Target, a DUF4268 domain-containing protein from Flavobacteriales: MWLEEFKDWIIVNYPILKEDIRQSPREIAKQSIVIDFENDFEIKRFTVWDDFSCVYESIIIETEKINVLKRQEFKSIEELKVIFDYFYNN

Starting nanobody (VHH): QVQLVESGGGLVQPGRSLRLSCAASGYSISFLDMAWYRQAPGKQRELVASILIGGIADYADSVKGRFTISRDNGKNTVYLQMNSLKPEDTAVYYCNVWLQDYWGQGTQVTVSS

The site lay mostly on the target's β-strands, where a hydrophobic surface (V34, I43, W49, V55, I59) was mixed with charged residues (R22, K30, R45, E57, E64, R71). The nanobody's CDR1 sat near target I43 and E64, CDR2 covered the area around W49 and E57, and CDR3 reached R22 and V34. Numbering is sequential along each chain, with no antibody scheme applied. All structures and binding effects here came from computational prediction, not from laboratory measurement.

The first design made the change W98F in CDR3. The tryptophan had rested against target S32, V34 and T47, with a backbone hydrogen bond to R22. Following W98F, the complex showed severely impaired predicted binding. The phenylalanine reached only V34, and binder D58 lost its contact with target W49. The smaller ring probably could not span the patch that the indole covered, so the starting sequence remained the working design.

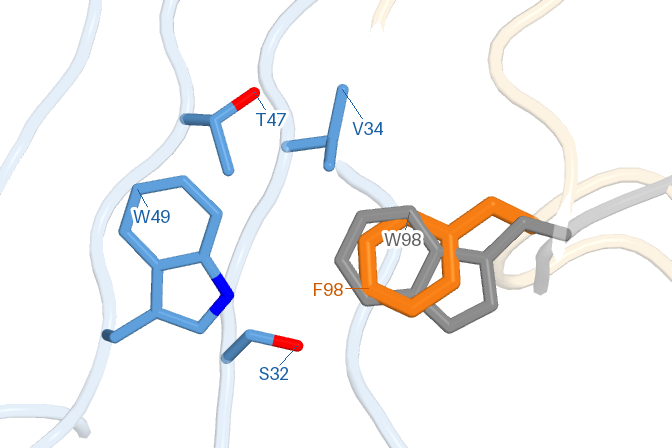
W98F beside target S32, V34, T47 and W49, with the old side chain gray, the new one orange and target residues blue. Dashes in these pictures mark polar contacts in a single prediction; only those that persist from model to model count as bonds in the text.

In CDR2, I56Y replaced an isoleucine that touched target V55 and L69. With this change, the modelled complex seemed more tightly bound, and it became the working design. The tyrosine lay against W49, V55 and R71 and hydrogen-bonded to R71. An aromatic ring with a polar tip plausibly suited this mixed surface, enough to outweigh losses elsewhere, including the salt bridge from binder D33 to target R45.

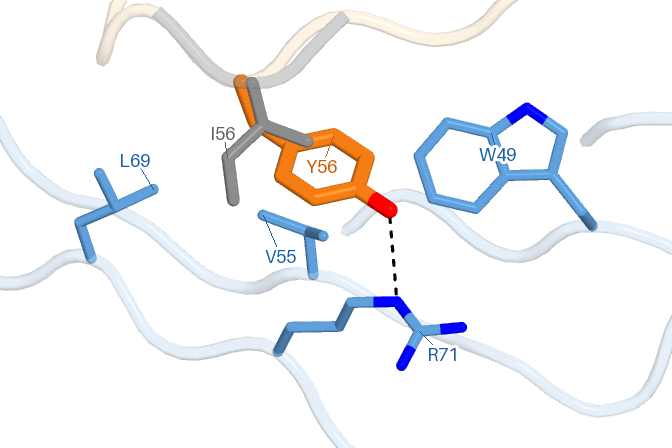
I56Y with target W49, V55, L69 and R71.

Next came L99F in CDR3, where the leucine lay along target R22, Q23 and S24. Incorporating it sharply reduced predicted affinity. The phenylalanine kept those neighbours and added P25 and V34, but binder W98 lost its packing against S32, V34 and T47. The larger ring apparently gained its contacts at the tryptophan's expense, and L99 was kept.

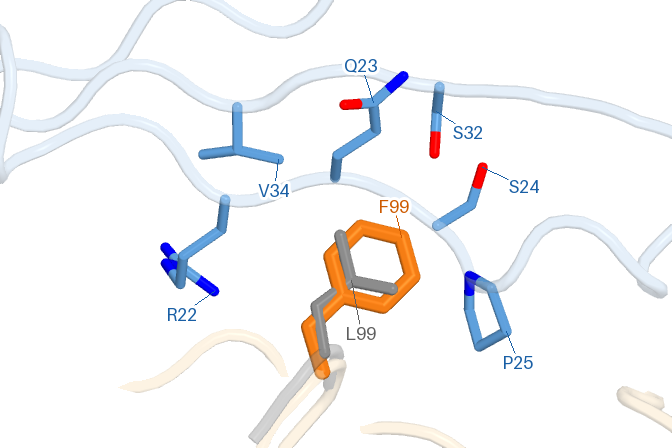
L99F among target R22, Q23, S24, P25, S32 and V34.

D33S altered a CDR1 aspartate that formed a salt bridge with target R22 but also sat near the target's acidic D36 and E57. Predicted binding deteriorated relative to the working design. The serine hydrogen-bonded to R45, while both the salt bridge and binder W98's backbone bond to R22 disappeared. Any relief from charge repulsion seemed too small to pay for that, so the change was dropped.

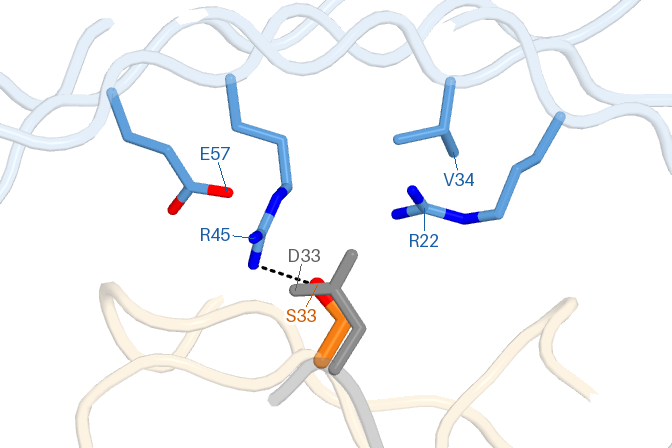
D33S near target R22, V34, R45 and E57.

L52K put a lysine in place of the CDR2 leucine nestled among target T47, W49, V55 and E57. Versus the working design, it was predicted to bind far worse. No reliable bound arrangement emerged, leaving no new contacts to interpret. Burying a charge on this largely hydrophobic patch may have been too costly, even with E57 nearby.

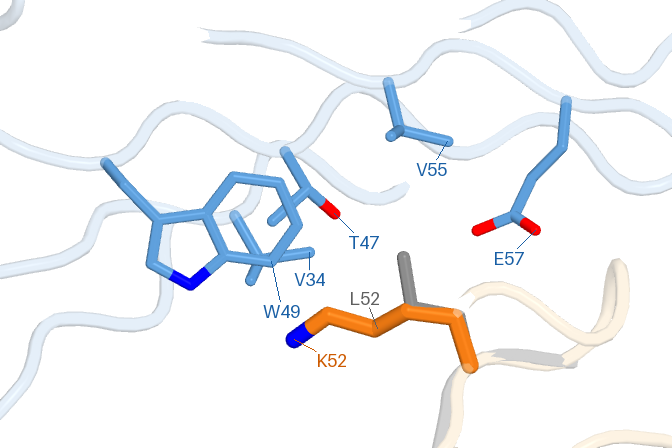
L52K laid onto the earlier design's pose, with target V34, T47, W49, V55 and E57.

D33T returned to the aspartate paired with target R22, this time substituting a β-branched residue. Following the change, computed binding was greatly impaired, and the nanobody could not be placed with confidence. Losing the charge may have contributed, and the branched shape may explain why threonine fared worse than serine, but there were no dependable contacts to confirm it.

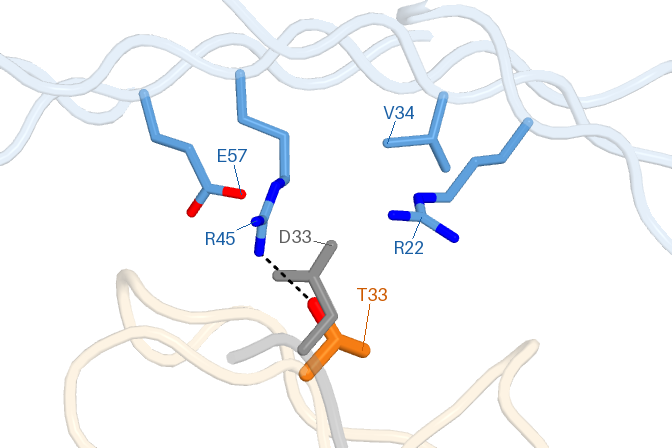
D33T with target R22, V34, R45 and E57.

I53M changed a CDR2 isoleucine that contacted target R45, E57 and I59. Incorporating methionine boosted predicted affinity, and the working design now carried both I56Y and I53M. The new side chain kept those partners and also reached I43. Binder F31 regained target I59, and binder D33 recovered its salt bridge to R45. A longer, flexible chain likely filled this spot better and let CDR1 settle beside it.

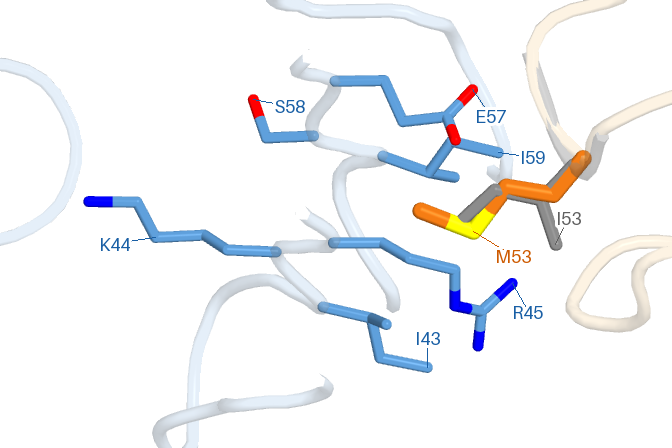
I53M among target I43, K44, R45, E57, S58 and I59.

L99R introduced a positive charge at the leucine that ran along target R22, Q23 and S24. Modelled binding fell far below that of the working design. The arginine instead hydrogen-bonded to S32 and touched V34, while target R22 lost its salt bridge with binder D33 and its backbone bond with binder W98. As with phenylalanine, a larger residue here seemed to disturb its neighbours, and leucine stayed.

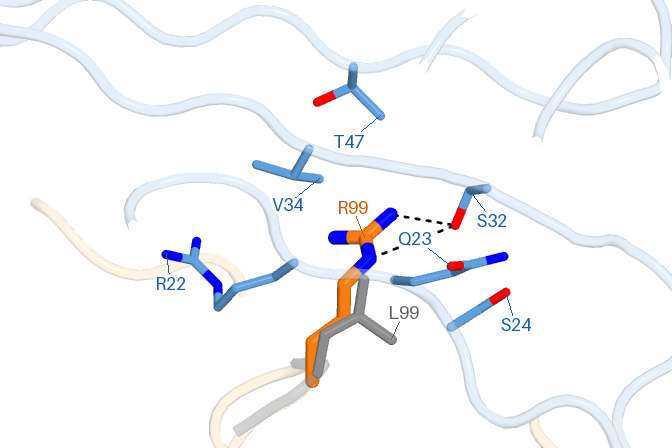
L99R with target R22, Q23, S24, S32, V34 and T47.

D33N swapped in a neutral amide for the aspartate, which by then bridged to both R22 and R45 on the target and remained close to E57. This design was predicted to bind about as well as the working design and was not adopted. The asparagine hydrogen-bonded to R45. Binder W98 lost its bond to R22, but binder L47 and L99 picked up target I28 and V34, respectively. An aspartate-like shape may therefore have mattered more than charge, although serine and threonine had been tested before M53 was present.

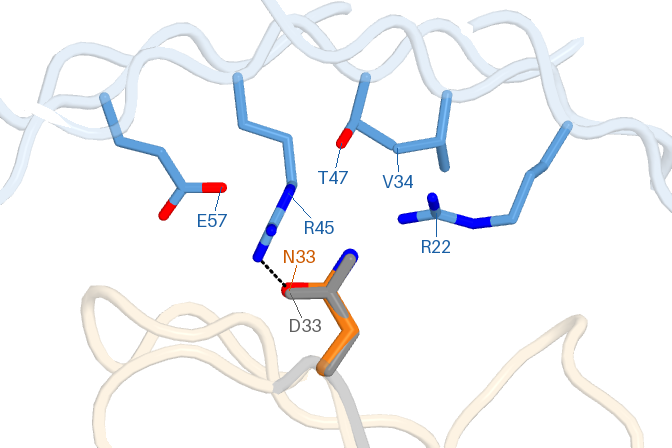
D33N near target R22, V34, R45, T47 and E57.

L52R placed an arginine where the leucine met target T47, W49, V55 and E57. With it, the modelled complex seemed much more loosely bound. The arginine still touched W49 and E57, but it lost T47 and V55 and formed no salt bridge. Together with the lysine result, this suggested that the position needed nonpolar packing more than a partner for E57.

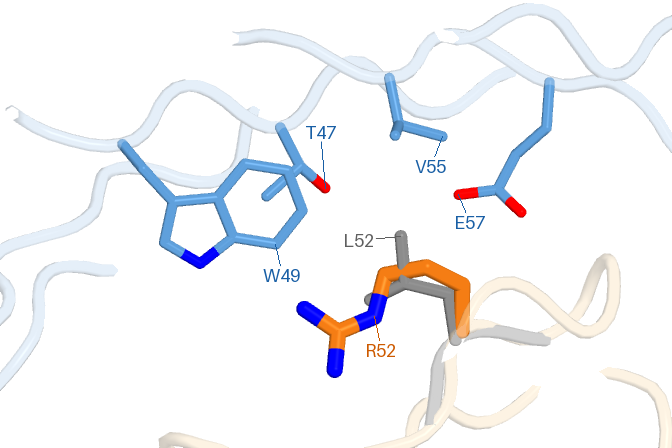
L52R against target T47, W49, V55 and E57.

G54E added a side chain to the CDR2 glycine whose backbone hydrogen-bonded to target E57. Incorporating glutamate cut predicted affinity drastically, and no trustworthy placement was found. Crowding, repulsion from E57 or the loss of a backbone shape available to glycine could each have been responsible, and this design could not distinguish them.

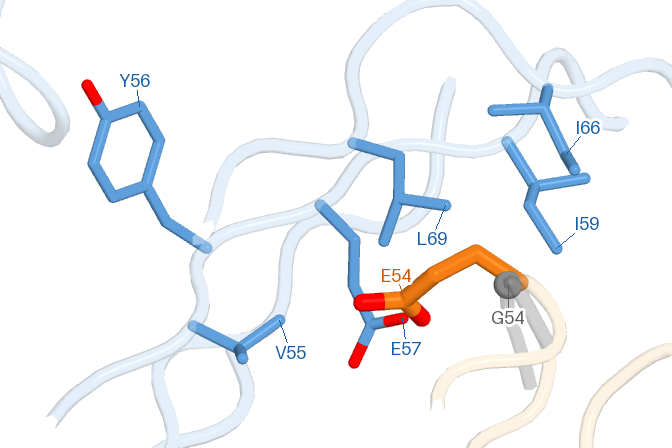
G54E laid onto the earlier design's pose, with the target's V55, Y56, E57, I59, I66 and L69.

F31L trimmed a CDR1 ring that lay against target I43, I59, I61 and E64, at a position whose backbone bonded to R45. Predicted binding held roughly steady, and the working design kept F31. The leucine retained I43, I59 and the backbone bond, though binder L52 lost touch with target W49. The ring's extra reach to I61 and E64 appeared dispensable.

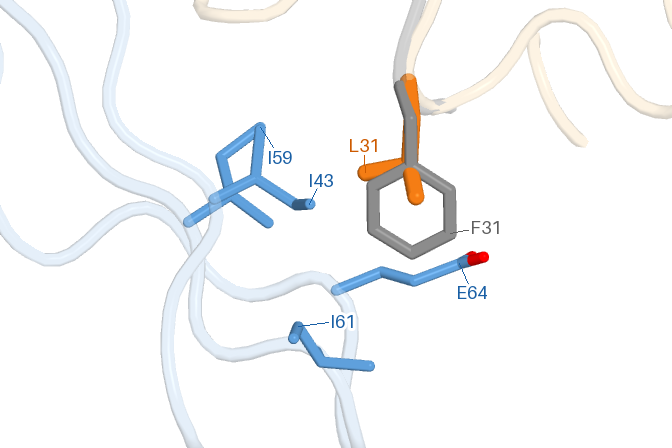
F31L beside target I43, I59, I61 and E64.

Y56Q exchanged the binder tyrosine that leaned on target W49, V55 and R71 and hydrogen-bonded to R71. Versus the working design, it was predicted to bind far worse. The glutamine touched only V55 and, despite being polar, made no bond to R71. The ring probably supplied both the packing surface and the rigid reach that positioned the hydroxyl, so tyrosine stayed.

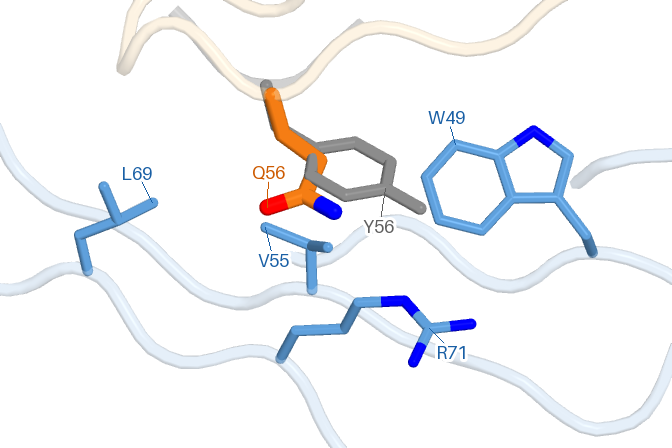
Y56Q with target W49, V55, L69 and R71.

L52M tried another nonpolar residue at the leucine seated on target T47, W49, V55 and E57. Following this change, the complex showed impaired predicted binding, though less so than with lysine or arginine. The methionine held T47 and W49 but gave up V55 and E57. Hydrophobicity alone was apparently not enough, and leucine's branched shape seemed the better fit.

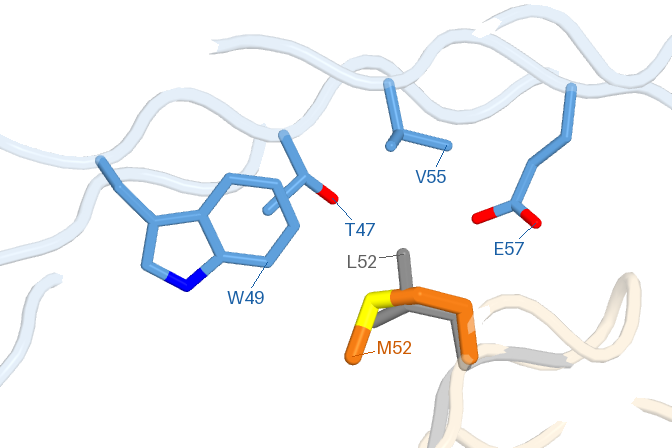
L52M against target T47, W49, V55 and E57.

F31Y added a hydroxyl to the ring that contacted target I43, I59, I61 and E64. With it, the modelled complex seemed about as tightly bound as before, and the change was not carried forward. The tyrosine kept I43, I59, E64 and the backbone bond to R45, and traded packing on I61 for a hydrogen bond to that residue's backbone. The new bond may simply have offset the cost of taking the hydroxyl out of water.

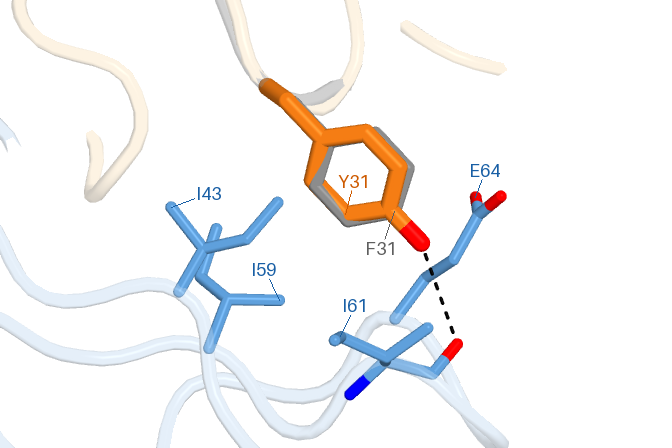
F31Y near target I43, I59, I61 and E64.

F31R replaced the same phenylalanine, next to target E64 and the isoleucine cluster, with a charged residue. Incorporating it left predicted affinity essentially unaltered, so F31 remained. The arginine touched I43, formed a salt bridge with E64 and preserved the backbone bond to R45. The ion pair plausibly compensated for lost packing on I59 and I61.

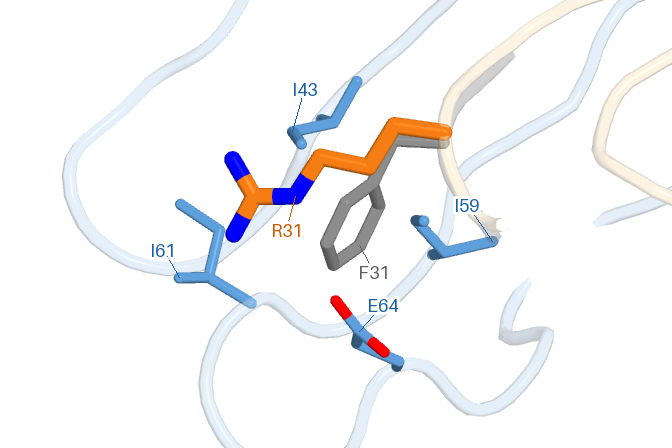
F31R with target I43, I59, I61 and E64.

The best design overall carried I53M and I56Y, had a confidently modelled interface, and was predicted to bind far better than the starting nanobody: QVQLVESGGGLVQPGRSLRLSCAASGYSISFLDMAWYRQAPGKQRELVASILMGGYADYADSVKGRFTISRDNGKNTVYLQMNSLKPEDTAVYYCNVWLQDYWGQGTQVTVSS

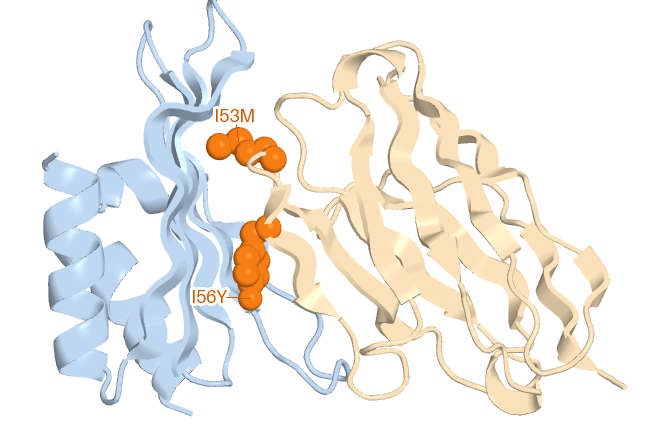
The whole final complex, with the target pale blue, the binder pale orange and the side chains changed by I53M and I56Y as orange spheres.

For this target, the predictions favored close, well-shaped packing from CDR2 across the strands. That meant leucine at binder position 52 on the T47, W49 and V55 patch, a flexible methionine at 53 reaching I43, glycine at 54 with its backbone bonded to E57, and tyrosine at 56 engaging W49 and R71. In CDR3, they favored the full tryptophan at 98 over target S32, V34 and T47, with a modestly sized leucine beside it at 99.

In CDR1, binder position 33 did best with aspartate or asparagine facing target R45. Position 31 was the most forgiving, accepting leucine, tyrosine or arginine, all of which kept the backbone bond to R45. The changes to avoid, by these predictions, were a positive charge or methionine at binder 52, glutamate at 54, glutamine at 56, a smaller ring at 98, bulkier residues at 99, and serine or threonine at 33.